# Design review: a minibinder against an FkbM family methyltransferase

The starting design is a 70-residue helical minibinder: MKTPEERIQINEEVVDYTEEVIEEFREIKKDLSPKDQKKAQALIDLAYEFVDLLLDRIDKLAKEIREAAQ

Its target is an FkbM family methyltransferase from a Candidatus Bathyarchaeota archaeon, possibly a single domain of that protein: MKRWRSLLSKIKIHIKDISENPKLAFVFNKFLAITLRRLGFEEWMVDSERFLYRYMKPLHNGCFVDVGACFGIWTFFVAKRGYIVHAFEPSPKPYSFLVKNALPNIRVHNIALGDKNGEANLMLHEYPTRDSLIIKSRGFTGKTIKVRIKTLDSFNLWNVGLIKVDTEGYEIPVLLGAKKTILKWKPRIIIEVHEPIKEQLSKLIPLIKAFGYNMTIKYKMGKFPVLICEPEYARHP

Computed backbone of the complex, before any changes:
Amino acid sequence: MKRWRSLLSKIKIHIKDISENPKLAFVFNKFLAITLRRLGFEEWMVDSERFLYRYMKPLHNGCFVDVGACFGIWTFFVAKRGYIVHAFEPSPKPYSFLVKNALPNIRVHNIALGDKNGEANLMLHEYPTRDSLIIKSRGFTGKTIKVRIKTLDSFNLWNVGLIKVDTEGYEIPVLLGAKKTILKWKPRIIIEVHEPIKEQLSKLIPLIKAFGYNMTIKYKMGKFPVLICEPEYARHP
Amino acid sequence: MKTPEERIQINEEVVDYTEEVIEEFREIKKDLSPKDQKKAQALIDLAYEFVDLLLDRIDKLAKEIREAAQ
């Protein structure tokens, strides 16, 4: 468990460094894609995170909305099970990886989701997986790029069965921009909670309850809260 | 869900593939600047660490199969 998490941290660090060398980036991206496809994401994940993939099944045979898809661990997991996946990733390097490696049932969007349409500045970090619309001091490079922001509701997606939100602190605006979709389709919602944890939970819990959802709190690697949110009368998967 | 035996085979195939990737990084490294050679070496070291983790998993799965057969 600890060794696998250490390895994943090292992979994230090196992605920045290799992006400036096309030959290294090509070989590394191929390595990631092939090993992820051959092992399956169950084998890539540490055993302590195994509880998550039983929840990574869209309700009512609907599509999966992966918000902050990054390098697509969950996008590929759900897509390989035959579901349509909409992956939203504003960060350039993870987005390029997703496009290059997308399966036919994956729709990749280079868009940040939020509570309004427009543009915003994405704060680039040492680690592209930490890129955020929220200013964070650790690992911030001092550089920003402009990205498109849209609400999830503006996509008018059909039959949404699962939404996963992992946006490095922008989870509340994402959910506010998804209100119509959530109320219409009643998907399962999975939220990775970021620092400051107590403050984020104090805002997320009332919001999810206001949508008419029940929730269970689980812990990734024993310390990172994940909200598993089910409609009060969740459809059988 | 894959059986423990199927998991071993897939992990062994990925070990073999990762060793091929290490060679590919070594080939690329020969033509790089000294600064980029350090980056290539870091990726090689990471790939070896990945192999070690897969081999540890294979050993644990093999032990589980033997214990279940007792």
């Amino acid at each position: 468990m600890k060794r696998w998490r250490s390895l994943l941290s090292k992979i994230k660090i090196h992605i920045k460094d290799i992006s400036e060398n096309p030959k290294l980036a090509f070989v590394f991206n191929k390595f990631l894609a092939i090993t992820l496809r051959r092992l399956g994401f169950e084998e890539w994940m540490v055993d302590s995170e195994r509880f998550l993939y039983r929840y990574m099944k869209p309700l009512h045979n609907g599509c999966f909305v992966d918000v902050g898809a990054c390098f697509g661990i969950w996008t590929f997991f759900v897509a390989k099970r035959g579901y349509i996946v909409h992956a939203f990733e504003p960060s350039p390097k993870p987005y390029s990886f997703l496009v290059k490696n997308a399966l036919p049932n994956i729709r990749v969007h280079n868009i940040a989701l939020g509570d309004k349409n427009g543009e915003a500045n994405l704060m680039l970090h040492e680690y592209p997986t930490r890129d955020s619309l929220i200013i964070k001091s650790r690992g911030f490079t001092g550089k920003t790029i402009k990205v498109r922001i849209k609400t999830l509701d503006s996509f008018n997606l059909w039959n949404v069965g699962l939404i996963k939100v992992d946006t490095e602190g922008y989870e509340i605006p994402v959910l506010l921009g998804a209100k119509k979709t959530i109320l219409k389709w009643k998907p399962r919602i999975i939220i990775e909670v970021h620092e400051p944890i107590k403050e984020q939970l104090s805002k997320l819990i009332p919001l999810i309850k206001a949508f008419g959802y029940n929730m269970t709190i689980k812990y990734k690697m024993g310390k990172f809260p994940v909200l598993i949110c089910e409609p009060e009368y969740a459809r059988h998967p | 869900m894959k059986t423990p035996e199927e998991r071993i085979q897939i992990n062994e195939e990925v070990v073999d593939y990762t060793e091929e990737v290490i060679e590919e990084f070594r080939e690329i490294k020969k033509d790089l600047s000294p600064k980029d050679q350090k980056k290539a070496q870091a990726l090689i070291d990471l790939a070896y660490e990945f192999v070690d983790l897969l081999l540890d998993r294979i050993d644990k799965l093999a032990k589980e199969i033997r214990e279940a057969a007792q």

All structures, and the effect of every mutation, are computed predictions rather than measurements.

Two binder helices lie against the target's N-terminal helices. On helix 1, V14, Y17, V21 and F25 follow a largely hydrophobic strip from target L24 to L39. On helix 2, L43, L46, F50 and L53 cover a surface that includes target W4, L7, I18 and F28. Each round is compared with the parent sequence, the best design up to that point.

## Helix 1 and the polar rim

Round 1 pairs K2E with E24Y, and predicted affinity stands far below that of the parent sequence. Binder K2 only grazes target L39, whereas E24 rests on target V27 and forms a salt bridge with K30. The variant has no reliable pose, and the two effects cannot be separated.

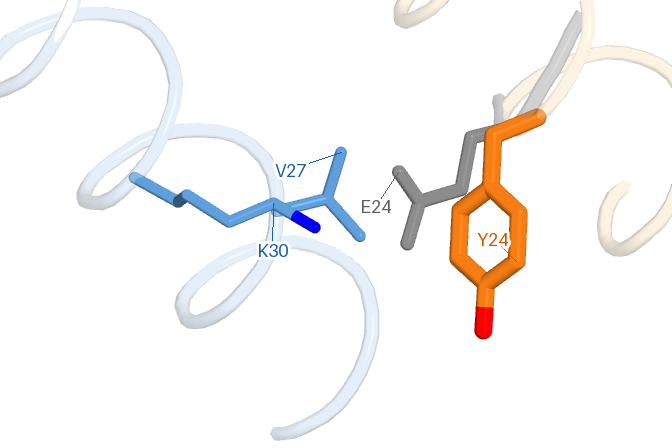
E24Y laid onto the earlier pose beside target V27 and K30, with the old side chain gray, the new one orange and target residues blue. Each close-up shows one of several predicted models, with close polar atoms joined by dashes; some don't hold up in repeat predictions, and the text doesn't count them.

Following E24W alone in round 2, the modelled complex is far less stable. No dependable pose emerges. Both aromatic replacements remove the charge that pairs with target K30, which suggests that the salt bridge matters, although their bulk may also hurt.

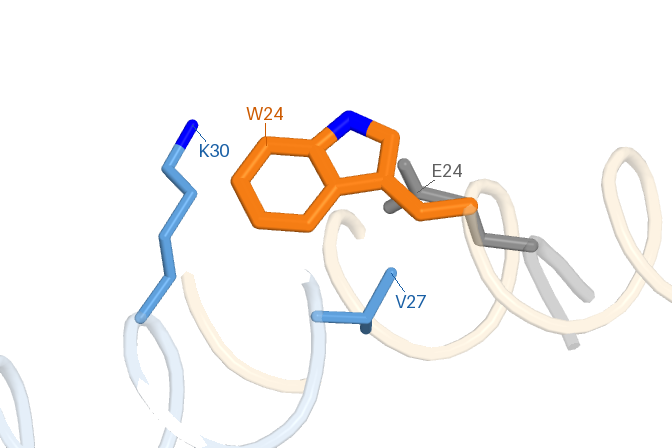
E24W beside target V27 and K30.

When Y17I and K39N are applied in round 3, contact with the target should weaken. Binder Y17 lies across target F31, I34 and T35, while K39 hydrogen-bonds to the backbone of target D17. Either shorter side chain might fail to reach its partners, but the new placement is uncertain.

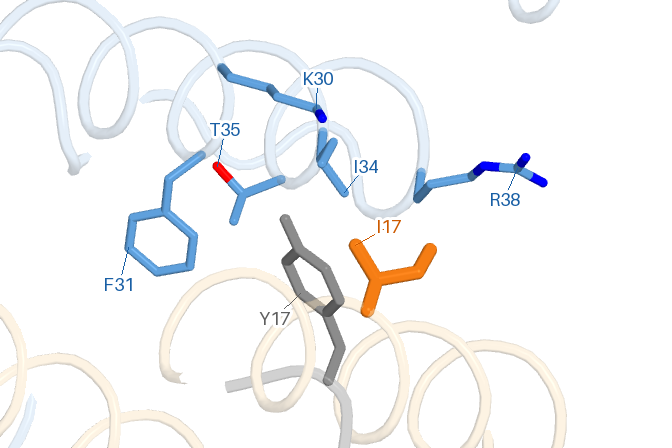
Y17I near target F31, I34 and T35.

## Helix 2 and the surface around target W4 and L39

With L43V and R57M in round 4, the binder likely ranks far below the parent sequence. Binder L43 touches target H14, I18, L24 and F28, while R57 lies on target W4 and pairs with E43. Valine offers less reach and methionine no charge, but neither can be singled out, and the pose is unresolved.

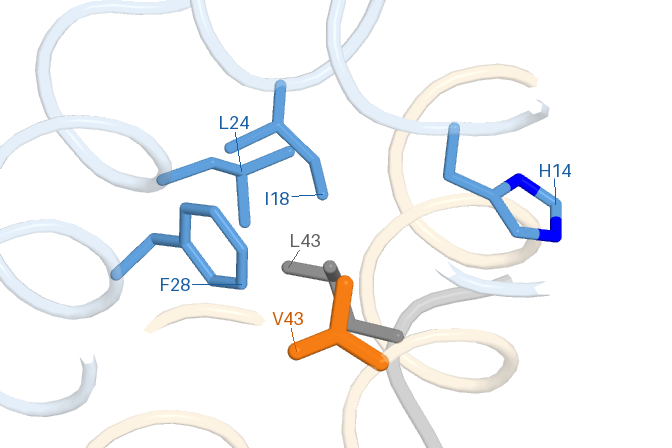
L43V among target H14, I18, L24 and F28.

After N11L and F50R in round 5, expected affinity falls below that of the parent sequence. Leucine cannot keep binder N11's hydrogen bond to target E43, and arginine brings charge to where F50 meets target W4, L7, F31 and L39. Either could explain why the variant finds no convincing placement.

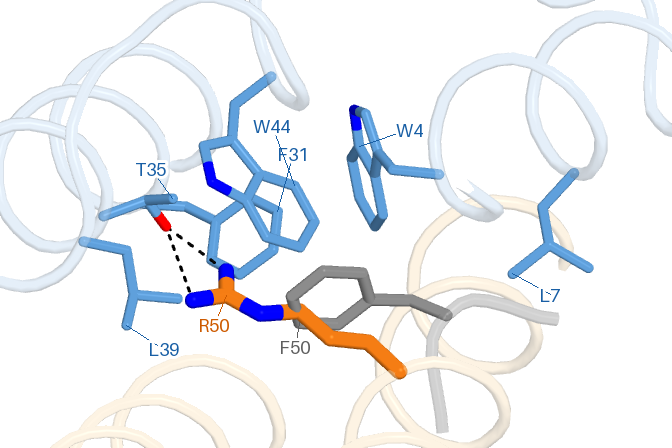
F50R amid target W4, L7, F31, L39 and W44.

Following K2L in round 6, the complex is predicted to be less stable. This binder loop residue only brushes target L39, and the variant's pose is unreliable, so the contacts do not explain the loss.

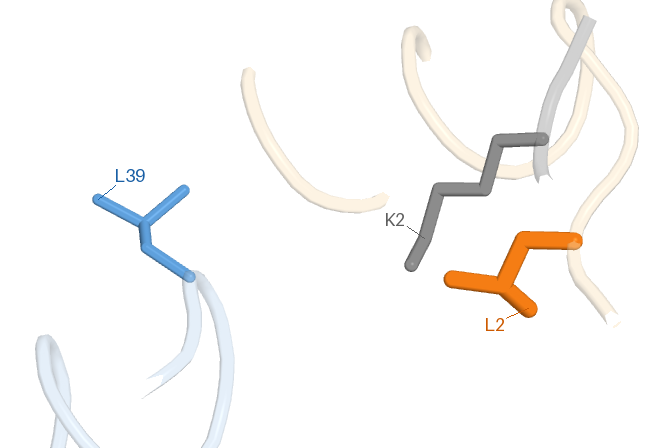
K2L near target L39.

When round 7 applies F50I and L53V, binding is expected to weaken. Binder F50 and L53 share target W4 and L7. Smaller, beta-branched replacements may cover that patch less well or suit the helix less, though no trustworthy pose shows which.

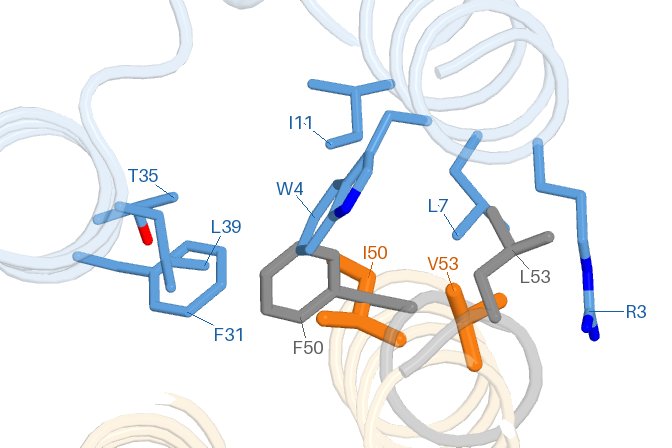
F50I and L53V facing target R3, W4, L7 and F31.

With R57W in round 8, the binder likely ranks alongside the parent sequence, which is retained. Tryptophan gives up arginine's salt bridge and backbone hydrogen bond to target E43, but keeps W4 and reaches F41. Binder R7 also loses its bridge to target E43. Aromatic packing may offset these polar losses.

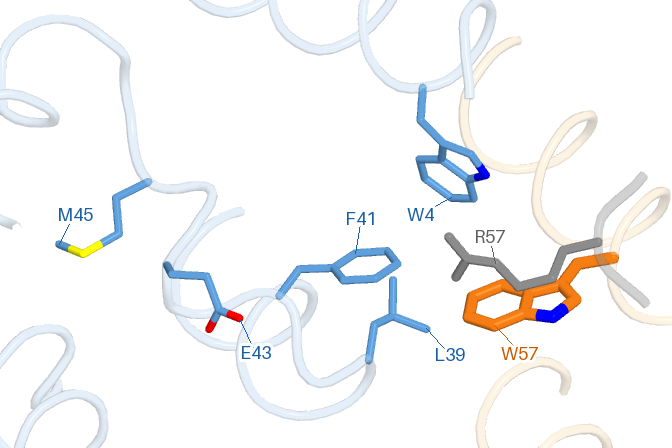
R57W beside target W4, F41 and E43.

After F50R alone in round 9, computed affinity sits below that of the parent sequence. The pose is again uncertain. Arginine is thus unfavorable even without N11L, probably because this largely hydrophobic pocket accommodates charge poorly.

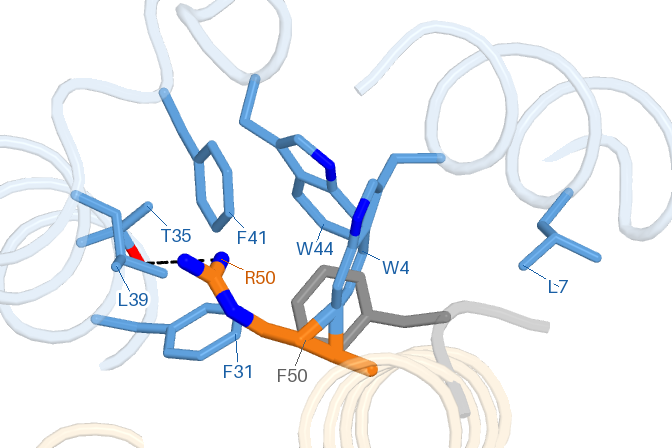
F50R surrounded by target W4, L7, F31, F41 and W44.

## Both helices around target F28, F31 and I34

Following Y17F and L46I in round 10, the modelled complex is more stable, and both mutations enter the parent sequence. Without the hydroxyl, binder F17 leaves target F31 and T35 for K30 and F97, keeping I34. Binder I46 retains target L7, K10 and I11 but leaves F28, while binder K39 gains a salt bridge to target D17. The helices may seat better, but neither mutation can take sole credit.

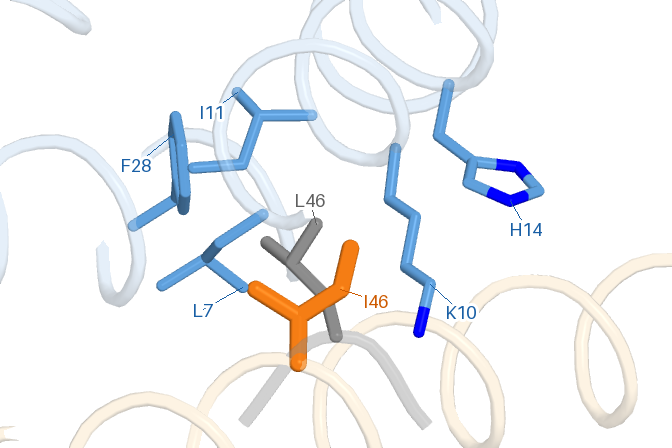
L46I against target L7, K10, I11, H14 and F28.

When F50L is applied in round 11, the predicted interaction weakens. Leucine keeps target W4, L7 and F31 but no longer reaches T35 or W44, and binder L43 slips off target L24. In this background, the rearranged packing apparently fails to compensate for the lost ring.

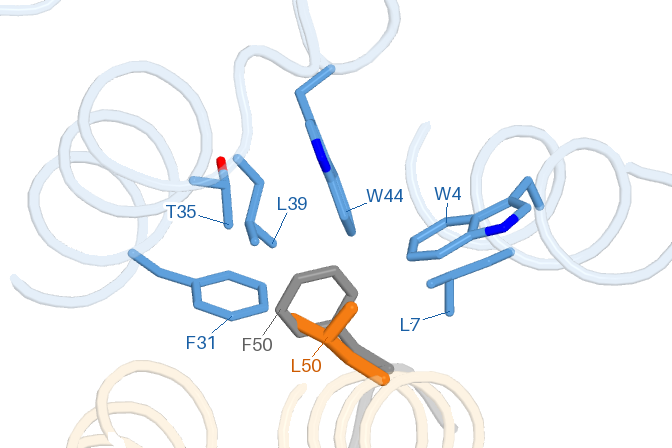
F50L with target W4, L7, F31, T35 and W44.

With E13W in round 12, the binder likely ranks below the parent sequence. A salt bridge to target R38 gives way to packing against I34 and R38, and binder F17 loses target K30 and F97. Tryptophan may both sacrifice a useful charge and displace its neighbor.

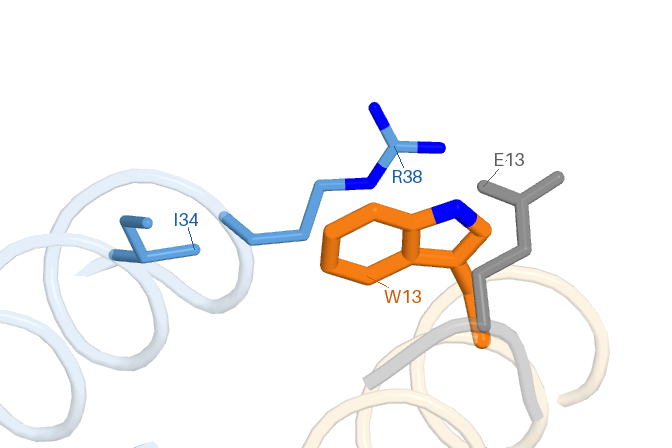
E13W beside target I34 and R38.

After A47S in round 13, predicted affinity stands level with that of the parent sequence, which stays unchanged. Neither side chain touches the target consistently, which fits the neutral result.

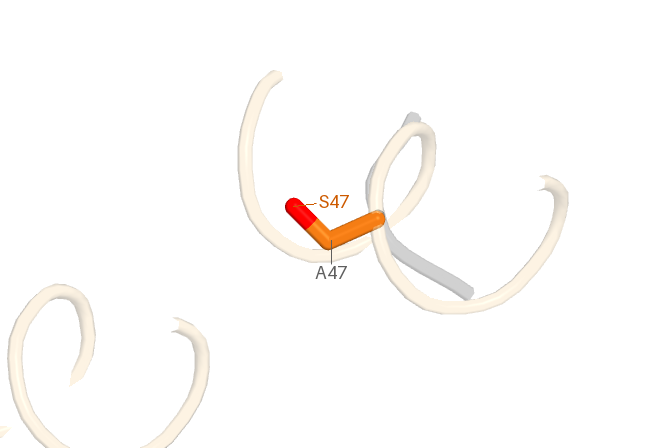
A47S, with no target residue close enough to draw.

Following L43A and A47S in round 14, the computed complex is more stable, and both are carried forward. Binder A43 keeps target I18 and releases L24, which binder A40 now meets. Binder I46 gains target H14 and F50 gains target L39, although the salt bridge to target D17 goes. Since A47S alone is neutral, L43A probably drives the gain, perhaps by letting helix 2 settle closer in this background.

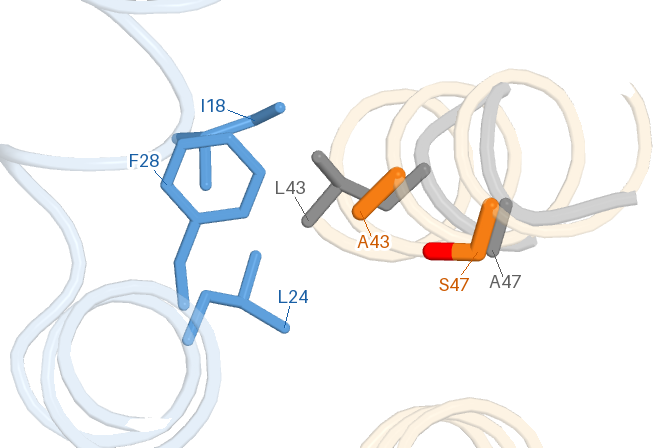
L43A and A47S with target I18, L24 and F28.

When F17Y and K39Y are applied in round 15, contact with the target should weaken sharply. The hydroxyl returns to a ring lying against target K30, I34 and F97, and a neutral aromatic replaces the lysine beside target D17. Either could disturb the fit, and no reliable pose distinguishes them.

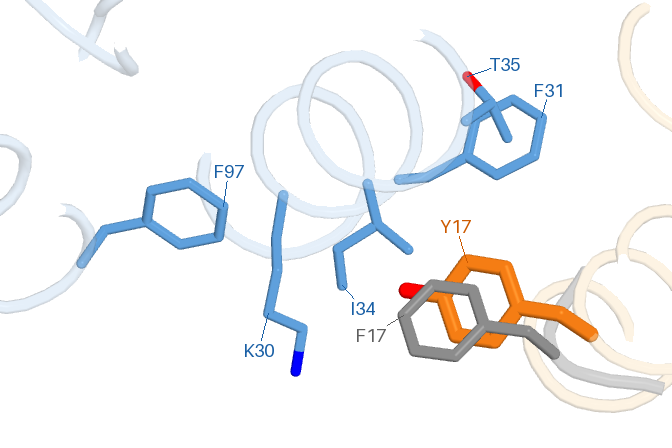
F17Y near target K30, I34 and F97.

With F50L in round 16, the binder likely ranks above the parent sequence and replaces it. Leucine again keeps only target W4, L7 and F31, but this time binder I46 gains target F28 and F31. Only L43A and A47S separate this variant from that of round 11, so they apparently allow helix 2 to repack around the smaller side chain.

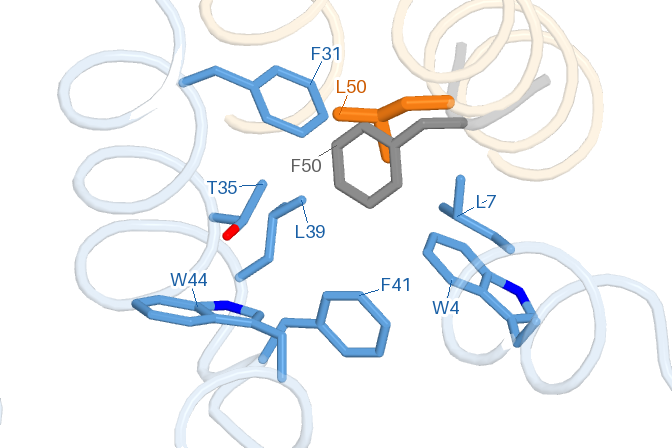
F50L among target W4, L7, F31, L39 and F41.

After R7K in round 17, expected affinity is level with that of the parent sequence, and arginine stays. Neither residue holds a lasting target contact here. Binder R57 loses its packing against target W4 at no evident cost.

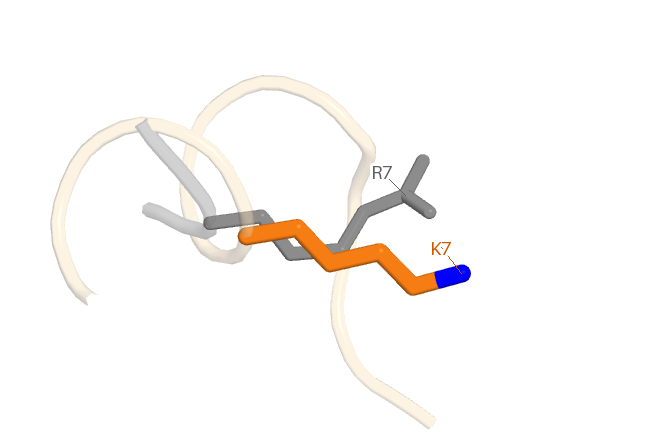
R7K, with no target residue within drawing range.

Following F17E and A43L in round 18, the modelled complex is far less stable. Binder E17 forms a salt bridge with target R38 but abandons K30 and F97. Binder L43 moves from target I18 to F28, which I46 loses, and binder A40 leaves target L24. Lost aromatic packing and renewed crowding are both plausible causes.

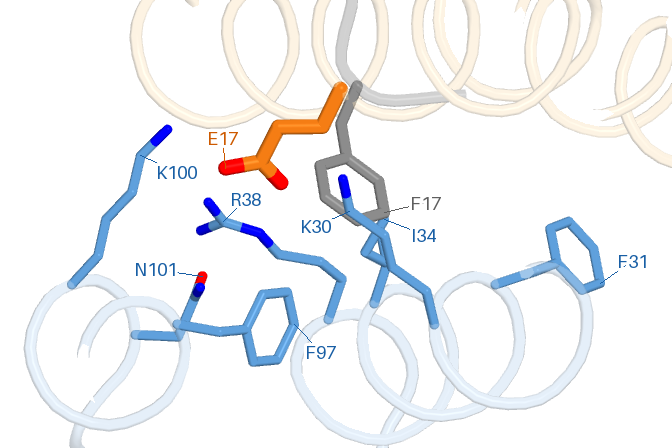
F17E near target K30, I34, R38 and F97.

## The whole interface

The best design carries Y17F, L43A, L46I, A47S and F50L, and is predicted to bind far better than the start, with a confidently modelled interface: MKTPEERIQINEEVVDFTEEVIEEFREIKKDLSPKDQKKAQAAIDISYELVDLLLDRIDKLAKEIREAAQ

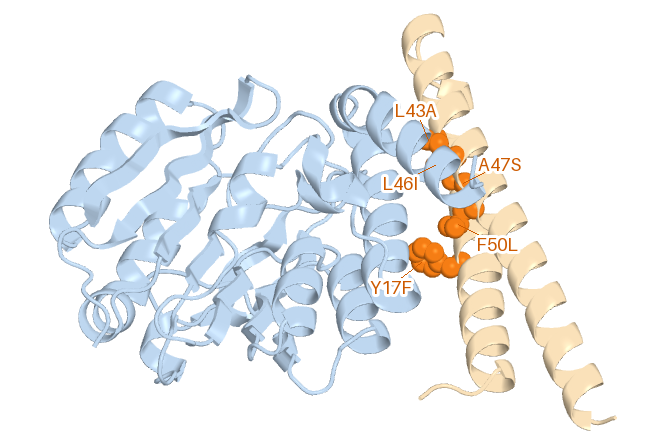
The final complex, with the target pale blue, the binder pale orange and side chains that differ from the start as orange spheres.

The predictions favor a hydrophobic face spanning both binder helices. On helix 1, phenylalanine at 17 meets target K30, I34 and F97, while F25 and I28 gather around target L24. On helix 2, a small residue at 43 and medium aliphatic ones at 46, 50 and 53 cover target I18, I11, F31, L7 and W4. These sizes appear coupled, since leucine at 50 is favored only once A43 and S47 are present.

At the rim, the predictions favor keeping binder E13 and E24 opposite target R38 and K30. Binder E49 pairs similarly with target K10, though it is untested. They disfavor aromatics in place of E13 or E24, arginine at 50 and, for unclear reasons, leucine at 2. Glutamate at 17 combined with leucine at 43 is also best avoided.